Side-chain substitutions in a minibinder against a Collinsella DUF306 protein

The surface that this binder covered, on a DUF306 domain-containing protein from Collinsella, was built from strands and loops. It presented several leucines and valines, a methionine and tyrosines, mixed with lysines and other polar groups. All structures and outcomes here came from computation, so they are plausible predictions that no experiment has checked.

Target sequence: MWPVGDTMVDGTYRATLDTPLGRKTGTLTVACSGDGRVSGTLAALGKRYPLVCGAPRREGPSTVVPLSGRLSMLLQTVPFTCDARFDGNRVTGTVRTPYGDVRIEGERVRARQ

The starting design, a helical minibinder of 82 residues: DYIDEFDQKILDDAEAMFIIYHLAKRALKKSKKSQKKKRKKYKRQIKDIEKNFYKLIDKLKKRAGGNGKLLAAIEEKLALMN

Co-folded model of the target and the binder:
């Protein structure tokens, strides 16, 4: 059987964003392709956001994946970035936007859900 | 009554604007008074988001006509802003 190095971040995570209006839930899906690239999608706020994923880097027990995306709305687009820290079944990070920062936390769920 | 996909997308946009509006208000509230440029930027952002939010609401109202379900959803979003 294979070692599971870079695939340790692969999965679907139930994510929670700590907004000023309370905690908002979403789904973060992360996948490593065969060429080593990381791809991702965030489903939150009634929308799906494709993510641009940078190269993963190891930091102790964690793997950090730089994520970025755009919140595209009818009248404006809001860019965001996040250095997502994956450790076991958990992901954490701070989503940075021009309007302020939002904490994100997540836990891996099973694919059948 | 029924909310179509286009109107639902506008409602979702309004909620997202409401969230970033409050992010900016929180950032302004936590900023130091000596950070005058940063505070001015946040005040401008708050005004711009508020203007765009009401533009979306006006678009929804014009599309609603007598659609009671959509009108109720509009009122729900307006209540969040206040």
């Amino acid at each position: 059987m294979w070692p599971v190095g870079d695939t340790m971040v692969d999965g679907t995570y139930r994510a929670t964003l700590d907004t000023p209006l309370g905690r908002k839930t979403g789904t973060l899906t992360v996948a490593c392709s065969g060429d080593g690239r990381v791809s991702g999608t965030l489903a939150a706020l009634g929308k799906r956001y494709p993510l641009v994923c940078g190269a993963p880097r190891r930091e102790g027990p964690s793997t950090v994946v730089p994520l970025s995306g755009r919140l595209s709305m009818l009248l404006q687009t809001v860019p965001f970035t996040c250095d997502a820290r994956f450790d076991g079944n958990r992901v954490t990070g701070t989503v940075r936007t021009p309007y302020g920062d939002v904490r994100i936390e997540g836990e891996r769920v099973r694919a059948r859900q | 009554d029924y909310i179509d996909e286009f109107d639902q997308k506008i409602l979702d946009d309004a909620e997202a604007m409401f969230i970033i509006y409050h992010l900016a208000k929180r950032a302004l509230k936590k900023s130091k008074k000596s950070q005058k440029k940063k505070r001015k930027k946040y005040k401008r952002q708050i005004k711009d988001i508020e203007k765009n939010f009401y533009k979306l609401i006006d678009k929804l109202k014009k599309r609603a006509g007598g659609n009671g379900k959509l009108l109720a959803a509009i009122e729900e979003k307006l209540a969040l802003m206040n």

The binder's first helix made most of the contacts, including salt bridges from its Asp13 and Glu15 to target Lys47 and Lys24, respectively. Its second helix lay against target Leu74, Leu75, Gln76, Pro98 and Tyr99. Each variant was made from, and compared with, the best design so far, called the working design.

The first variant changed lysine 41 to glutamate and isoleucine 49 to methionine in the second helix, and was predicted to impair binding. Met49 still rested on target Tyr99, but Glu41 gave up a faint contact with target Pro98, and binder Gln45 lost its hydrogen bond to that proline's backbone. Either substitution could have unsettled this region, and neither was kept.

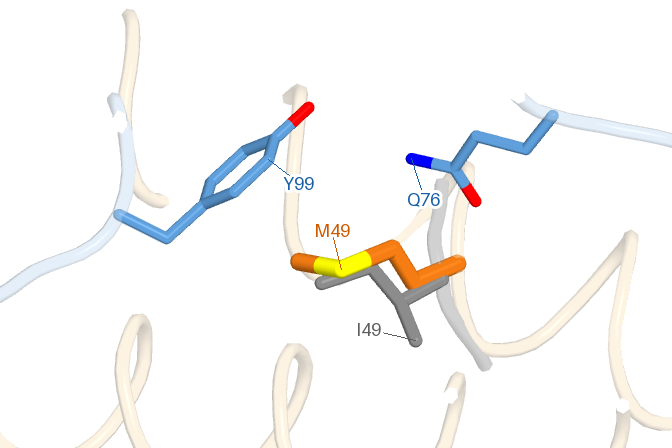
Isoleucine 49 to methionine near target Gln76 and Tyr99, with the old side chain gray, the new one orange and target residues blue. Each close-up shows one of several predicted models, with close polar atoms joined by dashes; the discussion ignores those that don't recur across predictions.

Changing alanine 16 to leucine, in the first helix, left predicted binding about the same. Leucine reached target Leu45, Lys47 and Met73 but lost alanine's contact with target Leu71, while binder Met17 came off Met73. The gains and losses may have cancelled, and alanine stayed.

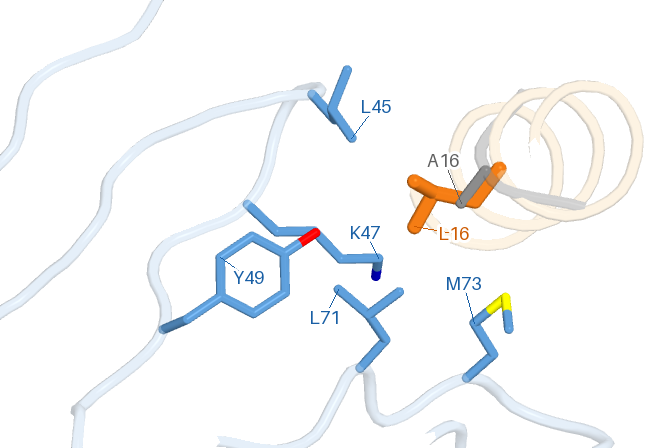
Alanine 16 to leucine among target Leu45, Lys47, Leu71 and Met73.

Further along that helix, arginine 26 to alanine made no clear difference to modelled binding and was set aside. The arginine had touched target Pro20 and hydrogen-bonded to the backbone of target Asp101. Alanine did neither, suggesting that those interactions were worth little or were offset by new contacts elsewhere.

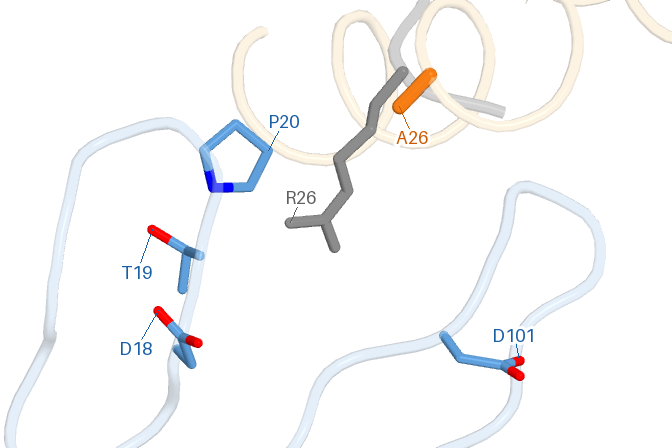
Arginine 26 to alanine near target Pro20 and Asp101.

Alanine 16 to isoleucine, together with methionine 17 to leucine, was predicted to improve binding. Ile16 reached target Leu45, Lys47 and Met73 while retaining Leu71, which leucine at this position had lost. Leu17 stayed on target Met73 and exchanged Leu75 for Gln76. Isoleucine branches closer to the backbone than leucine and may have fitted this hydrophobic patch better, though the two substitutions shared the credit. The pair entered the working design.

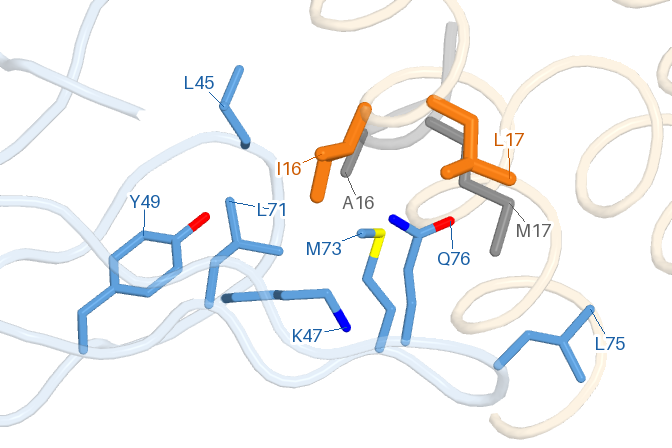
Alanine 16 to isoleucine and methionine 17 to leucine, with target Leu45, Lys47, Leu71, Met73, Leu75 and Gln76.

Next came phenylalanine 18 to alanine, also in the first helix, which improved predicted binding and was carried forward. The ring had leaned on target Leu21, which alanine only grazed, and binder His22 now regained its contact with that leucine. Removing bulk perhaps let the target loop settle against the helix, but the contacts alone did not establish why.

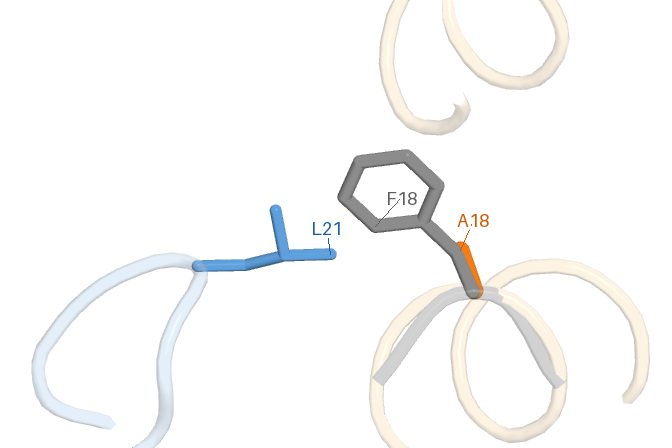
Phenylalanine 18 to alanine beside target Leu21.

Aspartate 12 to valine in the first helix, with asparagine 52 to methionine in the second, was predicted to leave binding essentially unchanged. Aspartate had hardly reached the target, whereas valine met its Gly46 and Lys47. Met52 lay against target Leu75 and Gln76 but lacked asparagine's hydrogen bond to the latter, possibly offsetting any gain. Neither was retained.

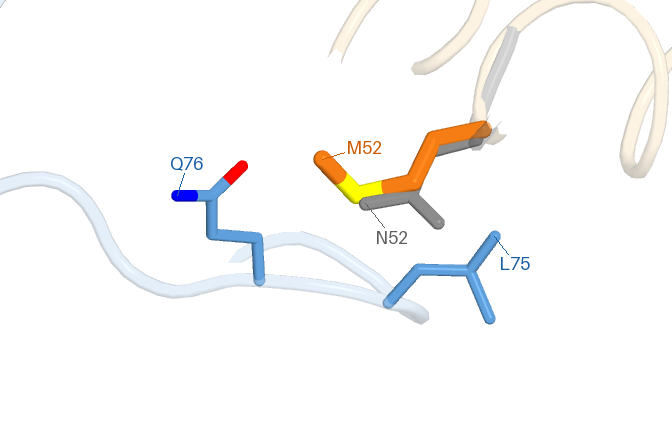
Asparagine 52 to methionine beside target Leu75 and Gln76.

With glutamine 45 to asparagine and isoleucine 49 to alanine, computed binding again held level, so the working design stood. The shorter amide of Asn45 preserved both the hydrogen bond to target Pro98 and the contact with target Tyr99. Ala49 no longer reached that tyrosine, implying that a large side chain here was dispensable.

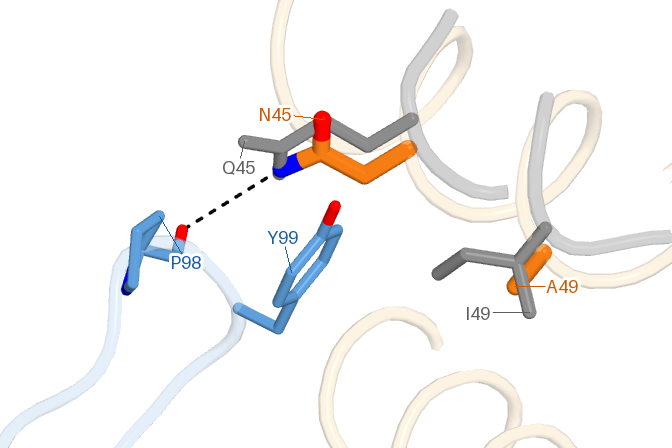
Glutamine 45 to asparagine and isoleucine 49 to alanine near target Pro98 and Tyr99.

Combining aspartate 12 to histidine with asparagine 52 to leucine was predicted to impair binding, and the pair was dropped. His12 settled on target Leu45 and Gly46, but binder Ile16 slipped off target Leu71, and Leu52 could not hydrogen-bond to target Gln76. The methionine variant had lost that same bond without a net penalty, so its loss was probably not the whole explanation.

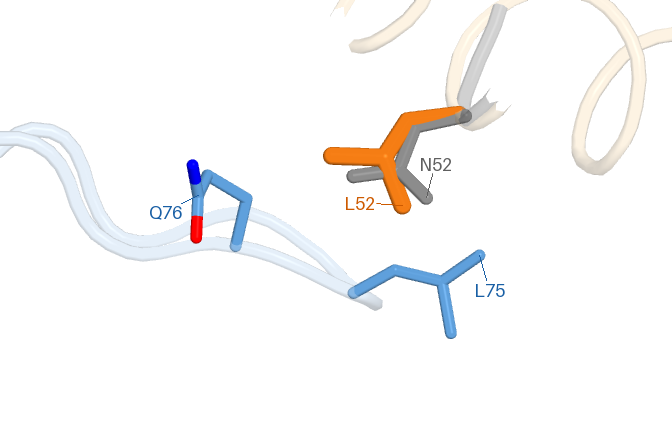
Asparagine 52 to leucine beside target Leu75 and Gln76.

Aspartate 13 to proline, with isoleucine 19 to arginine, was predicted to impair binding severely and was rejected. The variant could not be placed reliably on the target, leaving its contacts unknown. Asp13 had paired with target Lys47, touched Met73 and hydrogen-bonded to the Leu74 backbone, while Ile19 had covered target Thr19, Leu21 and Leu45. Proline removes the charge and tends to disrupt helices, and arginine brings charge to a largely nonpolar patch, so either could have been responsible.

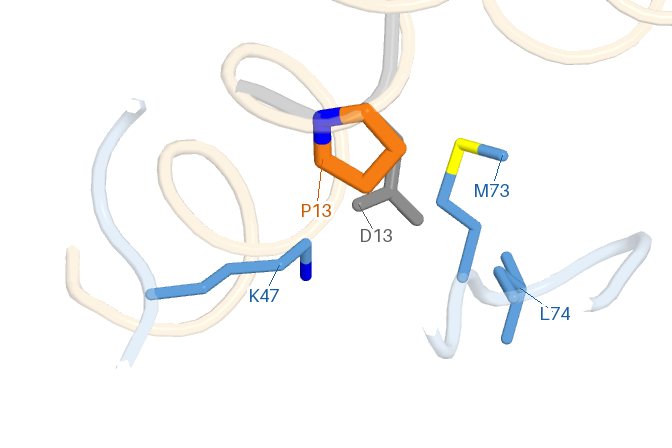
Aspartate 13 to proline, overlaid on the working design's pose, near target Lys47, Met73 and Leu74.

In the first helix, isoleucine 20 to phenylalanine and alanine 24 to valine were together predicted to improve binding. Isoleucine had touched only target Tyr99, whereas the aromatic ring spanned Val78, Thr97 and Tyr99. Val24 stayed against that tyrosine, although alanine's backbone hydrogen bond to it disappeared. Broader burial of nonpolar surface was a plausible reason, with neither substitution tested alone. Both joined the working design.

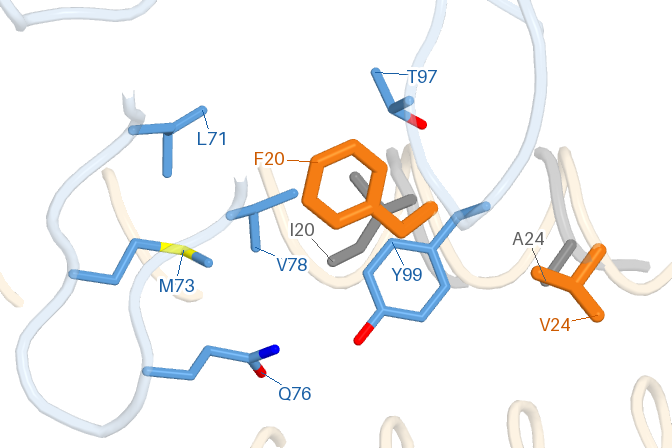
Isoleucine 20 to phenylalanine and alanine 24 to valine, with target Val78, Thr97 and Tyr99.

Aspartate 12 to alanine, paired with leucine 80 to glutamate in the third helix, had little effect on predicted binding and was not adopted. Ala12 touched target Gly46, and Glu80 lay against target Leu21 as leucine had. Glutamate's methylene groups may have sufficed for that contact.

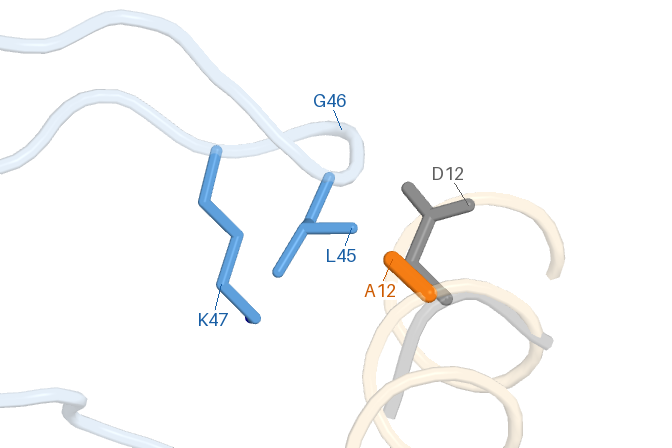
Aspartate 12 to alanine near target Leu45, Gly46 and Lys47.

A variant carrying aspartate 12 to phenylalanine and isoleucine 19 to methionine was predicted neither to improve nor to impair binding. Phe12 made fuller contact with target Leu45 and Gly46, while Met19 held target Thr19 and Leu21 but released Leu45. Coverage seemed merely to have been redistributed, and the working design remained.

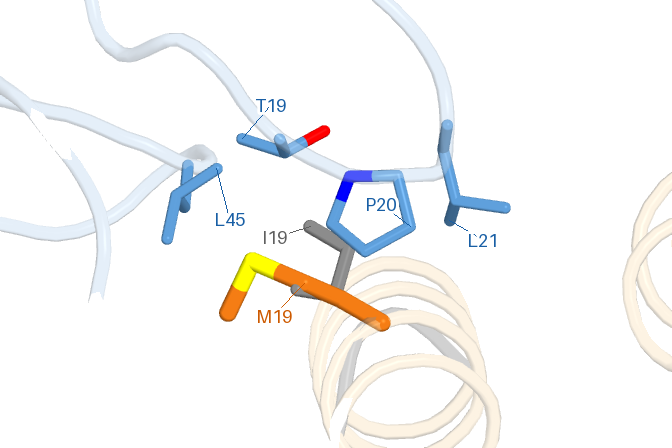
Isoleucine 19 to methionine near target Thr19, Leu21 and Leu45.

Aspartate 12 to threonine with lysine 25 to leucine also left expected binding where it was, and neither was kept. Thr12 met target Gly46 and Lys47, while position 25, in the first helix, made no lasting target contact with either side chain. Added contact at position 12 again brought no evident benefit.

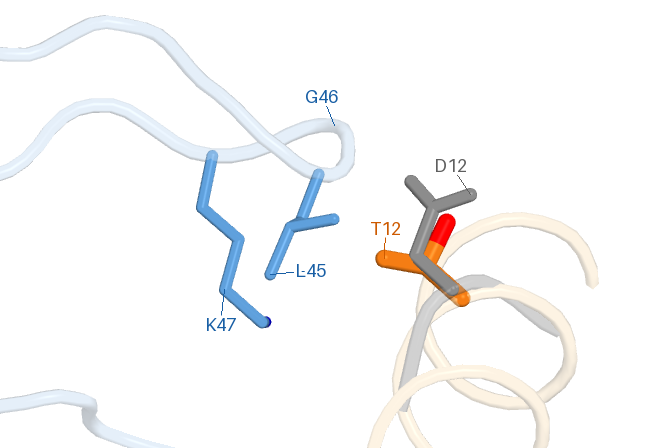
Aspartate 12 to threonine near target Leu45, Gly46 and Lys47.

Taking alanine 18 to glycine produced no appreciable change in predicted binding. Both residues only brushed target Leu21, so the methyl group apparently contributed little to the interface. Alanine remained in place.

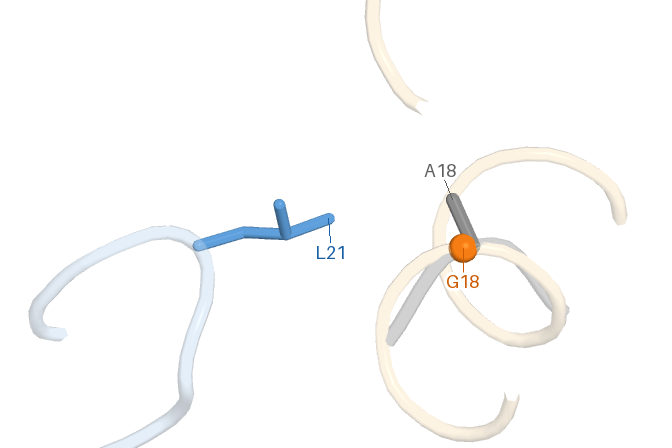
Alanine 18 to glycine beside target Leu21.

On its own, isoleucine 16 to glutamine was predicted to impair binding greatly. Glutamine hydrogen-bonded to target Tyr49 and kept Met73, but abandoned Leu45, Lys47 and Leu71. Binder Asp13 also lost its hold on target Met73 and the Leu74 backbone. A new polar bond apparently could not repay the loss of hydrophobic packing, and isoleucine was retained.

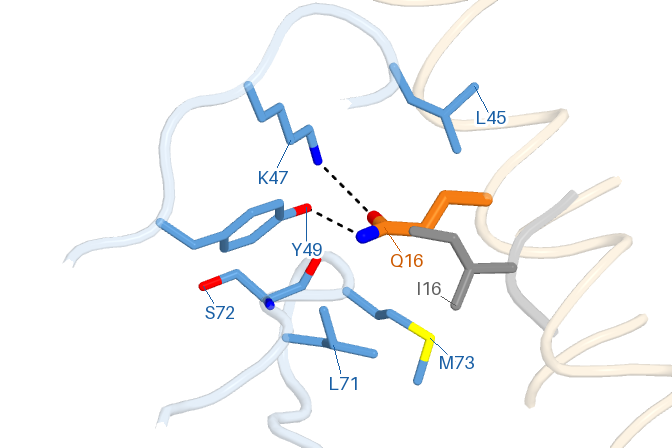
Isoleucine 16 to glutamine among target Leu45, Lys47, Tyr49, Leu71 and Met73.

Isoleucine 19 to tryptophan, alongside asparagine 52 to tyrosine, impaired modelled binding and was discarded. Trp19 added target Lys24 to its neighbours, yet binder Ile16 lost target Lys47 and Leu71, and binder Leu17 lost target Met73. Tyr52 touched target Gln76 without the former hydrogen bond. One or both large rings may have kept the first helix from seating closely.

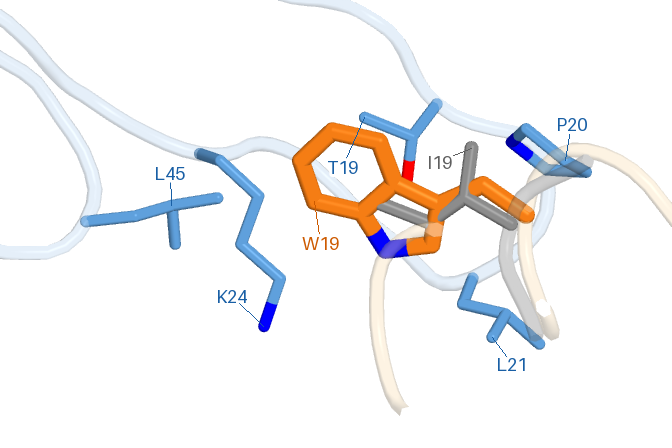
Isoleucine 19 to tryptophan near target Thr19, Leu21, Lys24 and Leu45.

For isoleucine 10 to leucine with isoleucine 19 to methionine, both in the first helix, the prediction was roughly unchanged binding. Leu10 firmed up a marginal contact with target Leu74, and Met19 this time kept target Thr19, Leu21 and Leu45. These similarly sized nonpolar residues appeared to be adequate stand-ins, but were not carried forward.

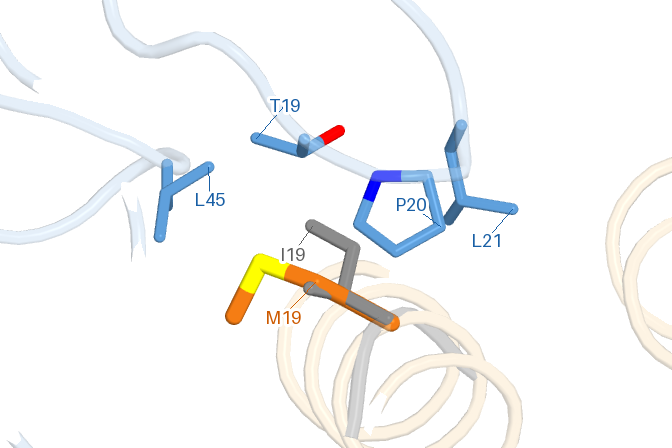
Isoleucine 19 to methionine with target Thr19, Pro20, Leu21 and Leu45.

In the second helix, glutamine 45 to methionine and lysine 55 to serine left predicted binding much as before, and were not taken up. Met45 stayed on target Tyr99 without the hydrogen bond to Pro98, and Ser55 scarcely reached target Leu75, where lysine had rested. Neither original interaction seemed essential.

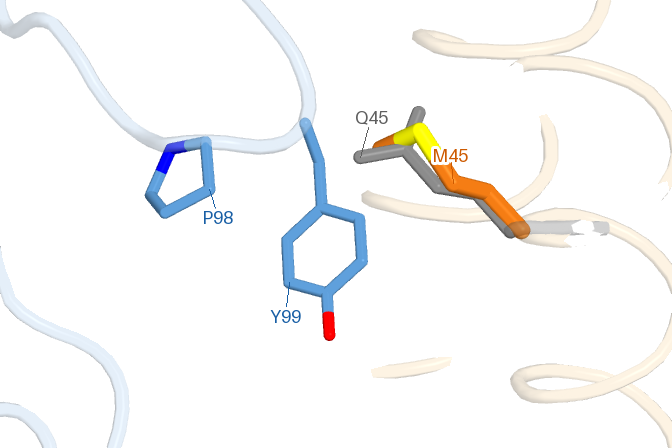
Glutamine 45 to methionine near target Pro98 and Tyr99.

The best design overall differed from the start by Ile16, Leu17, Ala18, Phe20 and Val24, which together were predicted to improve binding by a large margin, with a confidently modelled interface.

Its sequence: DYIDEFDQKILDDAEILAIFYHLVKRALKKSKKSQKKKRKKYKRQIKDIEKNFYKLIDKLKKRAGGNGKLLAAIEEKLALMN

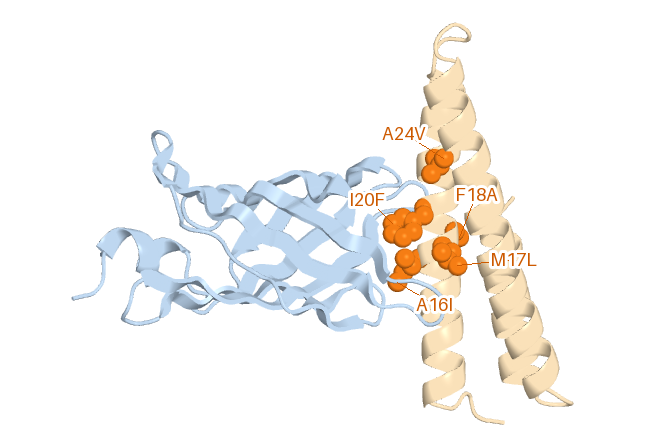
The whole final complex, with the target pale blue, the binder pale orange and side chains that differ from the start as orange spheres.

For this target, the predictions favored a first helix with a well-fitted nonpolar face. That meant isoleucine at 16 against target Leu45, Lys47, Leu71 and Met73, accompanied by leucine at 17, and a medium-sized hydrophobic residue at 19. Phenylalanine at 20 with valine at 24 suited the surface around target Tyr99, which binder Leu23 also covered, while position 18 did better with a small residue. Binder Asp13 and Glu15 supplied salt bridges to the target's lysines, though neither was tested alone. The second helix covered target Leu74, Leu75 and Tyr99, and no variant replacing its Asn52 came out ahead. Positions 12, 26, 45 and 55 allowed more freedom.

The clearest thing to avoid was polar glutamine at 16, followed by a bulky ring at 18. Paired substitutions also cautioned against proline at 13, arginine or tryptophan at 19, leucine or tyrosine at 52, and glutamate at 41 with methionine at 49. Across the series, the predictions favored added contacts only when the packing around binder position 16 stayed intact.